# A minibinder on the strand and helix of a bacterial GNAT family acetyltransferase

Target sequence: MWHACGLTRPWNDPRADLDQARAGATSTVLVARRAGVVVGTVMAGVDGHRGWVYYLGVQPGEQGRGLGSALLRAAEAWLGAHGARKVQLMVRTGNPVSGFYAGHGYAVQDCLVLGRWLEPAAG

Starting binder sequence: SDLELELGDAKVSLERVDDNTVRLTFVADVAYEIDFIWSQPESPGNFPVRNPVVLEVIIGLLEELANAGVISRETADEVARKLRLALRNQ

This is the structural model for those sequences.
Amino acid sequence: MWHACGLTRPWNDPRADLDQARAGATSTVLVARRAGVVVGTVMAGVDGHRGWVYYLGVQPGEQGRGLGSALLRAAEAWLGAHGARKVQLMVRTGNPVSGFYAGHGYAVQDCLVLGRWLEPAAG
Amino acid sequence: SDLELELGDAKVSLERVDDNTVRLTFVADVAYEIDFIWSQPESPGNFPVRNPVVLEVIIGLLEELANAGVISRETADEVARKLRLALRNQ
Repeated sequence: MWHACGLTRPWNDPRADLDQARAGATSTVLVARRAGVVVGTVMAGVDGHRGWVYYLGVQPGEQGRGLGSALLRAAEAWLGAHGARKVQLMVRTGNPVSGFYAGHGYAVQDCLVLGRWLEPAAG
Repeated sequence: SDLELELGDAKVSLERVDDNTVRLTFVADVAYEIDFIWSQPESPGNFPVRNPVVLEVIIGLLEELANAGVISRETADEVARKLRLALRNQ
């Protein structure tokens, strides 16, 4: 499930996003299941010396068991082994998971994230 | 090509699912199946993982699960030892 701790997005299958990233980037996805049900995910990609983490999420019933930390640390280890010197991620404003990332040494960066769609939204 | 280990009340297995996916399964008080999927496919070999970087990521995941109390430290350490030995011997 790509939804984590109340962060809900109608998102693509991580395998589909991984296919898009294959165009020259090194990336990985971890998918954790219990009894056939996806309970946790993380996606990571390296771009030069910068690592990015996406889609880190753990289902509410699995929270507090350490799976989220394990997935994040695995993504960080993978990024470091593939040349990343710094790991970045984005958290929607107001999302209560920011304390989780602070506990793993993540800090707010003094910059703005600006985006532009290159393709029109449907309709 | 699969690897299966029984250590006390825990079972751990590593399976090559396809050219760019390895599945770690462990069963203890909880049972997880974790797929590691990467963008650059790897040719099949005798052991599910030929890239030692991917193996060390798997070992690190088990270590973090041990830190969280999901598996015992003894189990995580013994699995790590056996996985490294298996990779060295392929």

The site on this acetyltransferase has two adjoining parts. A target strand running from Ser27 to Arg34 pairs, backbone to backbone, with the fourth strand of the 90-residue binder. Beside it, a helical target surface bearing Leu67, Ala70, Ala74, Ala77 and Trp78 receives the binder's first helix.

All structures and outcomes here are computed predictions, unconfirmed by experiment. Each round edits the best design so far and is compared with it, and only favored edits are carried forward.

## The paired strands and their surroundings

Round 1 combines Y32R and D35S, and is strongly disfavored by the calculation. In the starting binder, Tyr32 lies against target Arg34, Val39 and Leu67 and hydrogen-bonds to Glu62, while binder Asp35 forms a salt bridge with target Arg33. The variant cannot be placed reliably, so its contacts are unknown. Exchanging an aromatic ring for a positive charge, and removing an acid, plausibly suits this arginine-rich patch poorly.

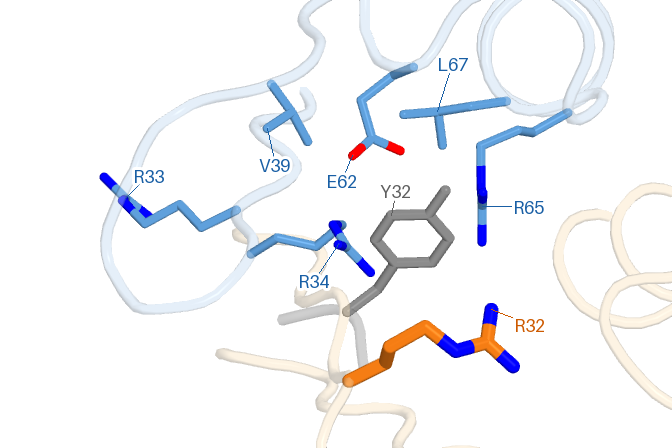
Y32R, with the variant laid onto the earlier pose near target Arg34, Val39, Glu62 and Leu67; the old side chain is gray, the new one orange and the target's residues blue. Dashes in these pictures mark polar contacts in a single prediction; the text counts only contacts that most of the models share.

Round 2 makes V30P and L61I, and the calculation is essentially indifferent, so neither is kept. Binder Ile61 covers target Ala70 and Ala74 as leucine does, and Pro30 gives up only a glancing loop contact. The binder shifts: its Tyr32 leaves target Val39, Glu62 and Leu67, while its Ile34 reaches target Arg34 and Leu67. These gains and losses may cancel.

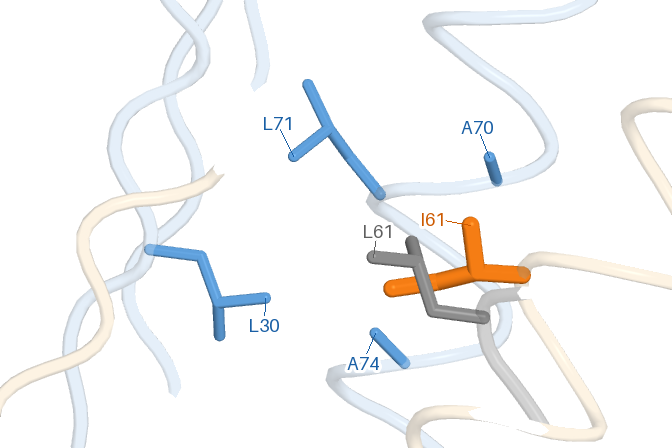
L61I beside target Leu30, Ala70, Leu71 and Ala74.

In round 3, E33P with S39K is heavily disfavored. Binder Glu33 and Ser39 hold the two ends of the strand pairing through backbone hydrogen bonds to target Arg33 and Ser27, and no dependable pose emerges once they are replaced. Proline lacks an amide hydrogen and fits strands poorly, which makes it a likely culprit, though the long, positive lysine may contribute.

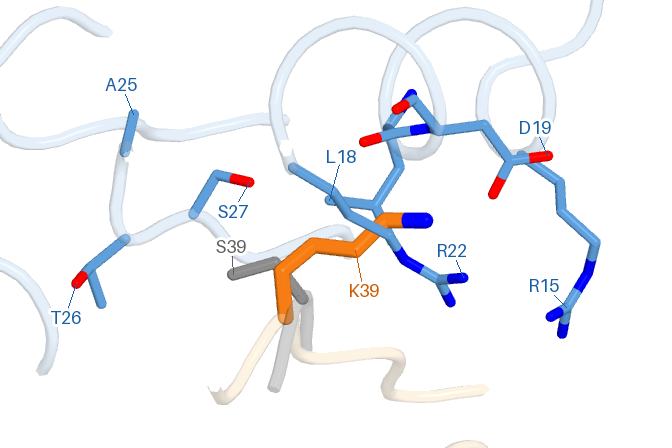
S39K, with the variant laid onto the earlier pose near target Arg22, Ala25 and Ser27.

Round 4 tries E33R and S39E at the same positions, and the calculation disfavors them by a wide margin. The binder's placement is again uncertain. Both new residues could in principle make the old backbone bonds, so side chains seem to matter too. An arginine may be repelled by target Arg33, and binder position 39 may need something as small as serine.

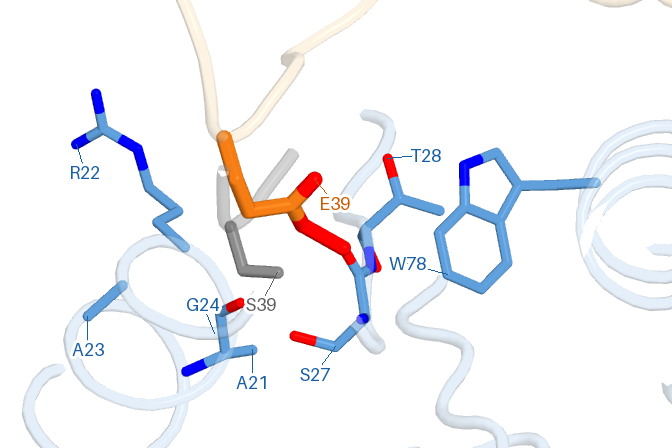
S39E with target Arg22, Ser27, Thr28 and Trp78.

The edits of round 5, D35L and W38H, are disfavored. Binder Leu35 keeps the backbone bond to target Val31 but cannot replace the salt bridge to Arg33. Binder position 38 only brushes the target with either ring. Losing the acid is a reasonable explanation, even though binder Glu33 now pairs its own charge with target Arg33.

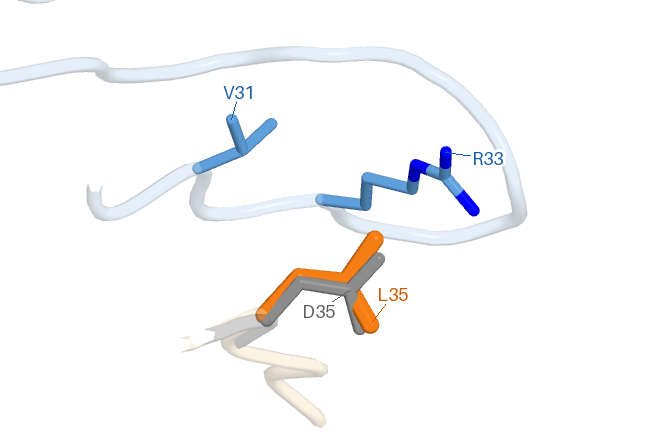
D35L opposite target Val31 and Arg33.

## The helical face and the patch around target Leu67

Round 6 introduces E64D and L65F, which are favored by the calculation and give a new best design so far. On the binder helix, Leu65 reaches only target Ala70, whereas Phe65 spans both Ala70 and Leu67. The shorter binder Asp64 retains a salt bridge with target Arg73 but no longer lies along its side chain. Elsewhere, binder Phe36 gains contact with target Trp78. Broader nonpolar coverage by the new ring probably helps, although the two edits are not tested separately.

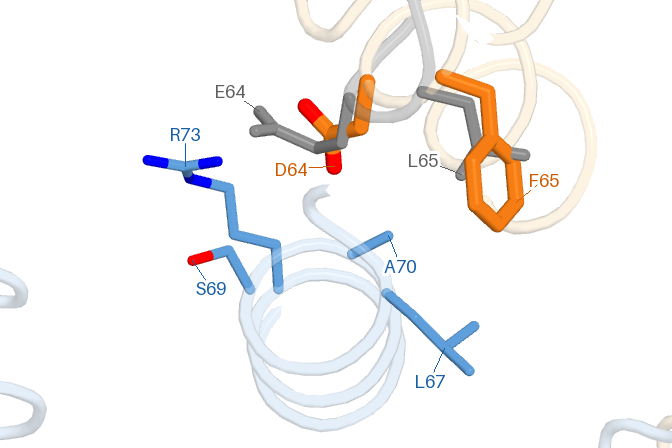
E64D and L65F against target Leu67, Ser69, Ala70 and Arg73.

Round 7, with I37G and A68G, is disfavored. Binder Gly37 preserves the backbone bonds to target Thr28 and Val29 but loses isoleucine's side-chain contact with Val29. In the binder helix, Gly68 gives up a faint touch on target Arg65 and Gly66, and Phe65 parts from target Ala70. Glycine's flexibility may also loosen both strand and helix.

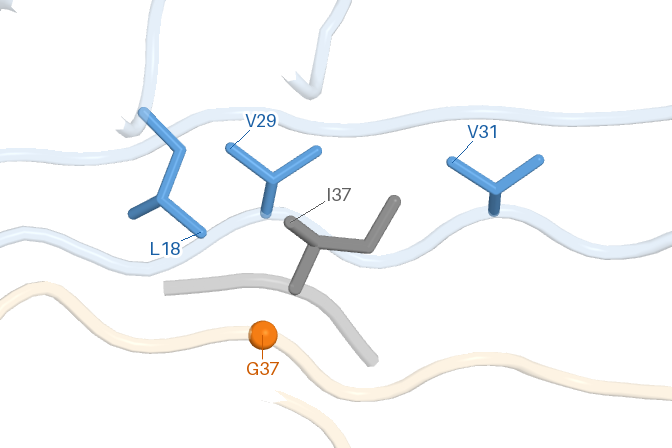
I37G near target Leu18, Val29 and Val31.

Round 8 pairs G60A with D64E; the calculation favors them, and both are carried forward. Binder Ala60 meets target Arg73, where glycine makes no lasting contact. The restored binder Glu64 rests against target Ser69, Ala70 and Arg73, without the salt bridge that aspartate makes. Closer packing may outweigh that charge pair, and both new residues are better helix formers than those they replace.

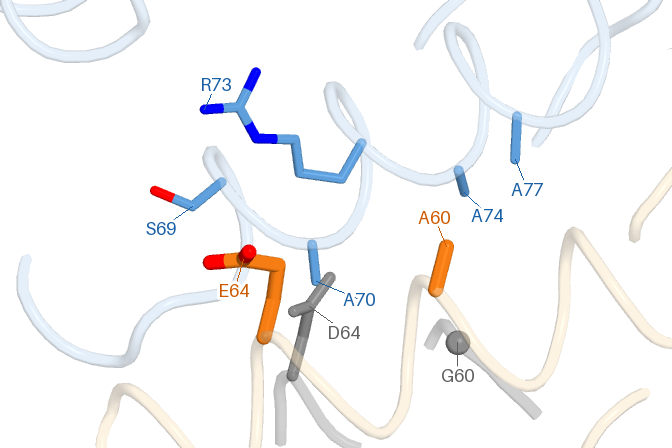
G60A and D64E along target Ser69, Ala70, Arg73 and Ala74.

With A31R and F65L, round 9 is strongly disfavored. Binder position 31 only grazes target Arg33 and Arg34 before and after, though it now brings a like charge near them. Binder Leu65 keeps target Ala70 but loses Leu67, and binder Tyr32 comes away from target Val39 and Leu67. This fits the idea that the binder's Phe65 and Tyr32 cover the patch together, but the added arginine may share the blame.

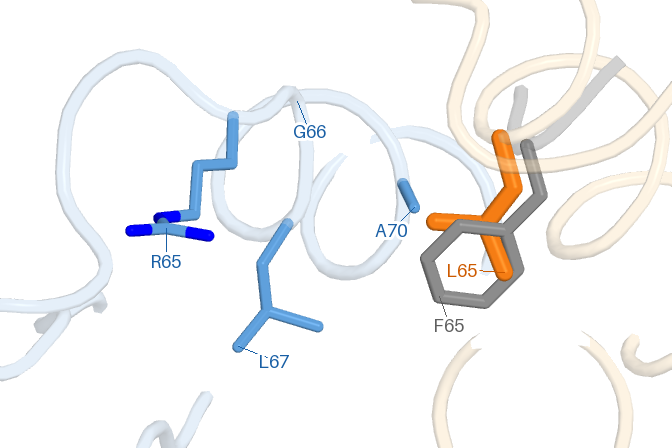
F65L beside target Arg65, Gly66, Leu67 and Ala70.

Round 10 makes Y32G and F65E, which the calculation sharply disfavors. The two original rings both touch target Leu67, whereas neither replacement holds any steady contact. The binder moves, and its Glu33 loses the backbone bond to target Arg33. Glycine offers no side chain to this nonpolar patch and glutamate offers a charge, and the disruption appears to spread into the strand pairing.

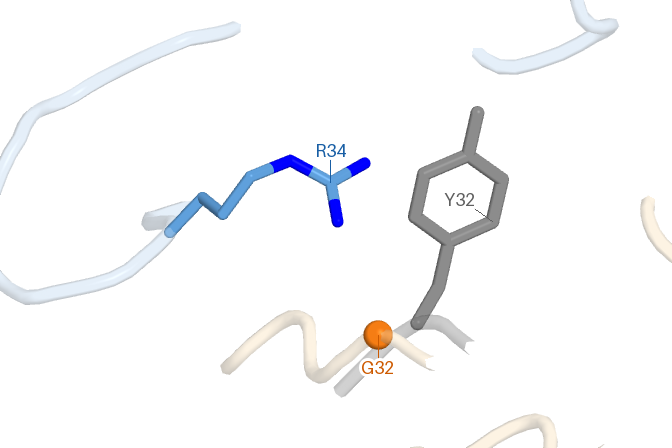
Y32G near target Arg34, with the earlier binder laid onto the new pose.

Round 11 brings F26I and V57A, and this variant is favored, becoming the best design so far. Binder position 26, in the third strand, has no stable contact with the target in either form. Binder Val57 touches target Ala74 and Trp78, while Ala57 touches only Ala74, and binder Val53 now reaches target Trp78. A smaller residue may let the helices settle together, or Ile26 may act within the binder's fold. The contacts alone do not explain the gain.

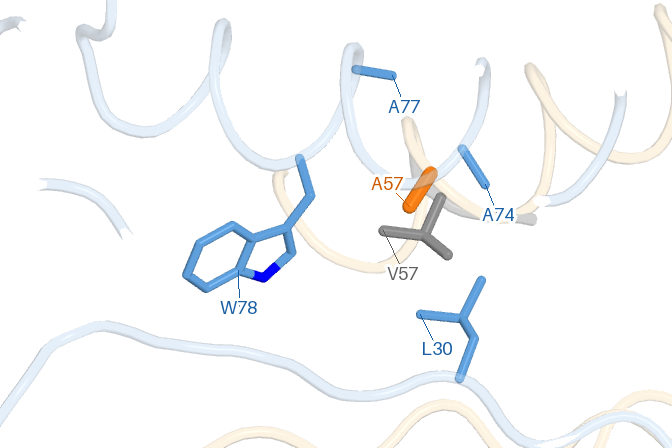
V57A facing target Leu30, Ala74, Ala77 and Trp78.

In round 12, V30W and F65Y are disfavored by a large margin. In the binder loop, Trp30 leans on target Arg65 in place of valine's contact with Arg34. Binder Tyr65 still covers target Leu67 and Ala70, while binder Ser39 loses its packing against target Ser27. Such modest changes do not account for the size of the effect, though a bulky loop residue or a hydroxyl in a nonpolar setting could be costly.

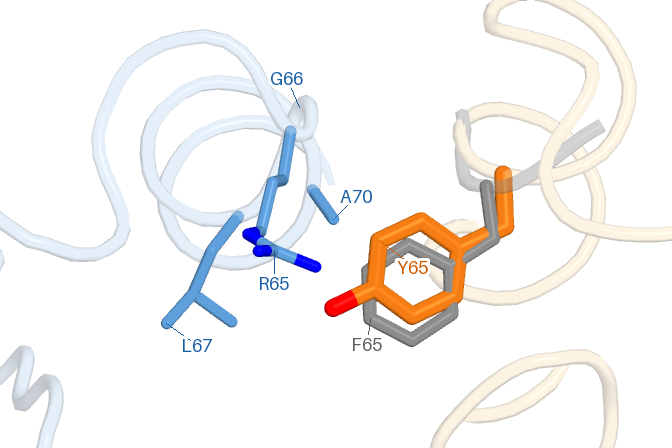
F65Y beside target Arg65, Gly66, Leu67 and Ala70.

Round 13 combines F36M and A57L, and the calculation disfavors the pair. Binder Met36 meets target Leu30 as phenylalanine does, and binder Leu57 extends beyond target Ala74 to Ala77 and Trp78. Touching more residues need not mean a better fit: leucine may crowd the helices, or flexible methionine may fill the ring's space less well.

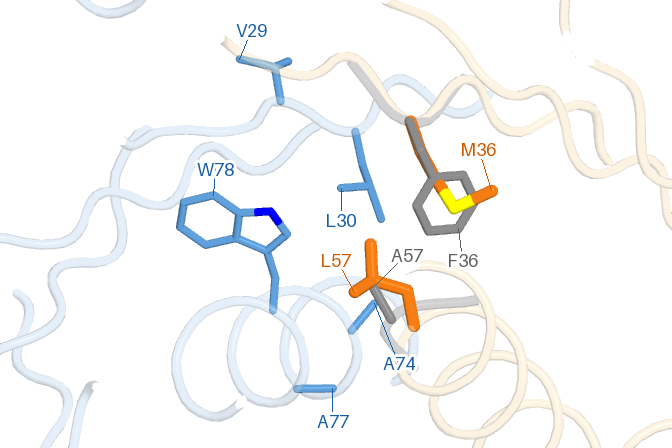
F36M and A57L among target Leu30, Ala74, Ala77 and Trp78.

## Strand side chains and the neighboring helix

The I34G and I37R edits of round 14 are strongly disfavored. The binder's Ile34 normally sits on target Ala32, and its Ile37 on target Arg15 and Val29. The variant adopts a different pose in which both new residues merely skim the surface, and binder position 37 loses its backbone bonds. The isoleucines probably help hold the strand in register, and an arginine may be unwelcome near target Arg15.

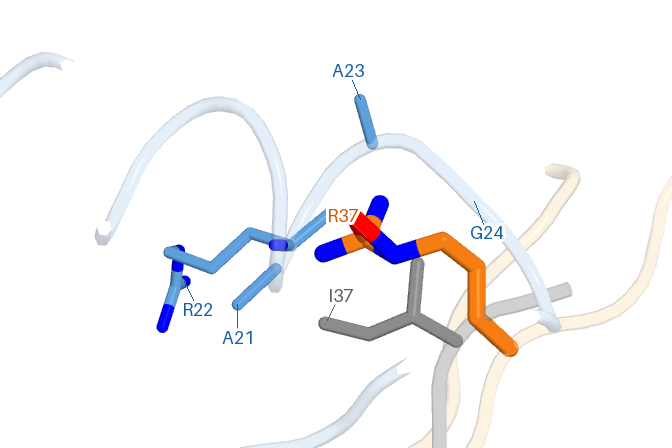
I37R near target Ala21, Arg22, Ala23 and Gly24, with the earlier binder laid onto the new pose.

Round 15 tests D35E with F65W and is disfavored. Both residues keep their predecessors' partners: binder Glu35 bonds to target Val31 and Arg33, and binder Trp65 covers target Leu67 and Ala70. The losses lie nearby, as binder Tyr32 leaves target Leu67 and binder Val30 leaves target Arg34. The larger ring may displace its neighbor on the shared patch, although a cost from the longer acid cannot be excluded.

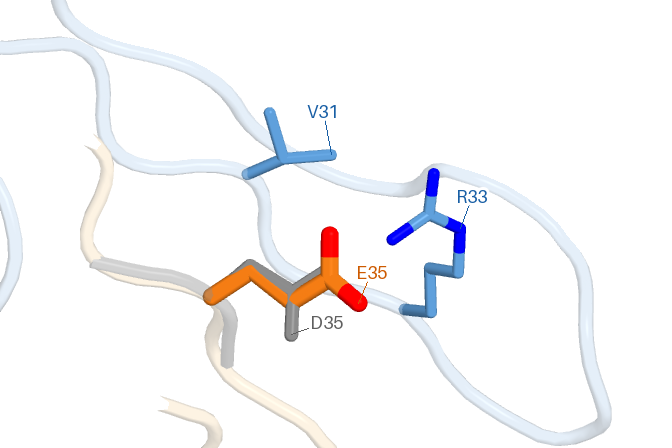
D35E opposite target Val31 and Arg33.

Round 16 makes I37W and A68E, which are about neutral in the calculation and are not retained. Binder Trp37 keeps the backbone bonds and the contact with target Val29, exchanging target Arg15 for Arg22 and Thr28. Binder Glu68 settles against target Gly66, which alanine scarcely reaches. There seems to be room for larger residues at these edges, with no net reward.

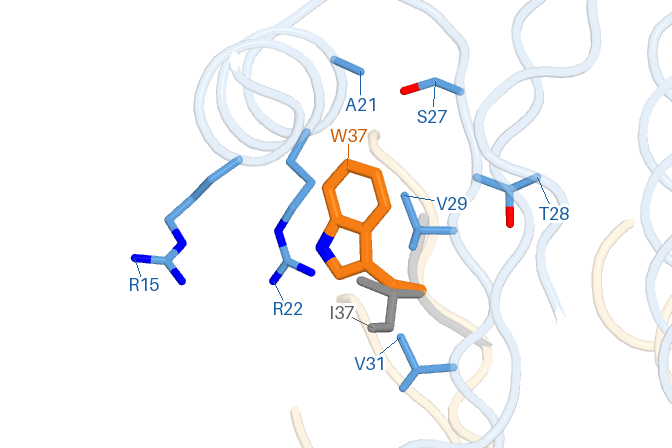
I37W among target Arg15, Arg22, Thr28 and Val29.

In round 17, I37L and A57L are heavily disfavored. Binder Leu37 retains the backbone bonds and target Val29 but loses Arg15, and binder Leu57 adds target Leu30 and Trp78 to its contact with Ala74. Both variants containing Leu57 are disfavored, which suggests crowding there. Leucine also suits a strand less well than isoleucine, perhaps adding to the penalty.

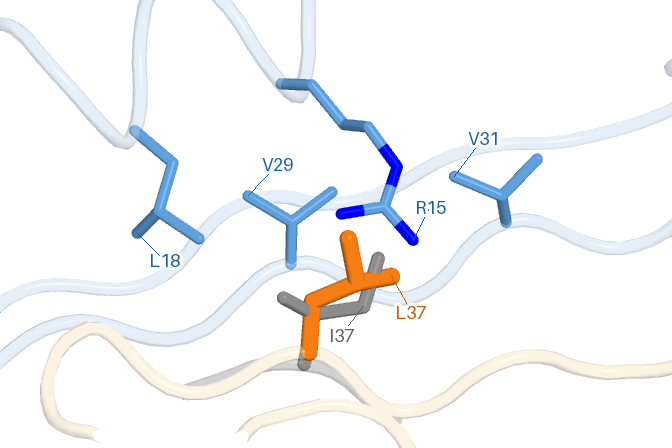
I37L near target Arg15, Leu18, Val29 and Val31.

## The whole interface

The best design overall is that of round 11. It differs from the start by F26I, V57A, G60A and L65F, with position 64 back at glutamate. The calculation strongly favors it over the starting design, and its interface is predicted with confidence.

Final binder sequence: SDLELELGDAKVSLERVDDNTVRLTIVADVAYEIDFIWSQPESPGNFPVRNPVVLEAIIALLEEFANAGVISRETADEVARKLRLALRNQ

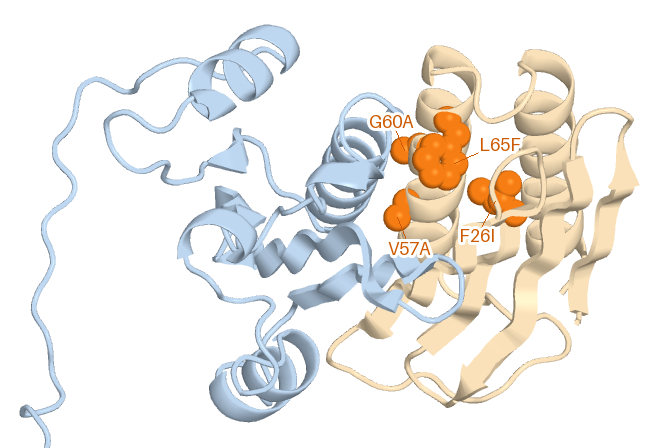
The final complex, with the target pale blue, the binder pale orange and the side chains that differ from the start as orange spheres.

Because the edits come in pairs, preferences at single positions remain inferences. The predictions favor a binder strand that pairs with the target through the backbones of positions 33, 35, 37 and 39. Nonpolar side chains support this pairing: binder Ile34 on target Ala32, binder Phe36 on target Leu30, and isoleucine or tryptophan at binder position 37 on target Val29. They also favor an aspartate at binder position 35, facing target Arg33, and a small serine at binder position 39.

Around target Leu67, the preferred arrangement is an aromatic pair, binder Tyr32 and Phe65. Along the target's alanine-rich helix, the predictions favor alanines at binder positions 57 and 60, with the binder's Val53, Leu61 and Glu64 completing the face. They argue against glycine or proline in the pairing strand, new positive charges near the target's arginines, leucine at binder position 57, and replacing binder Phe65 with a smaller, larger or more polar side chain.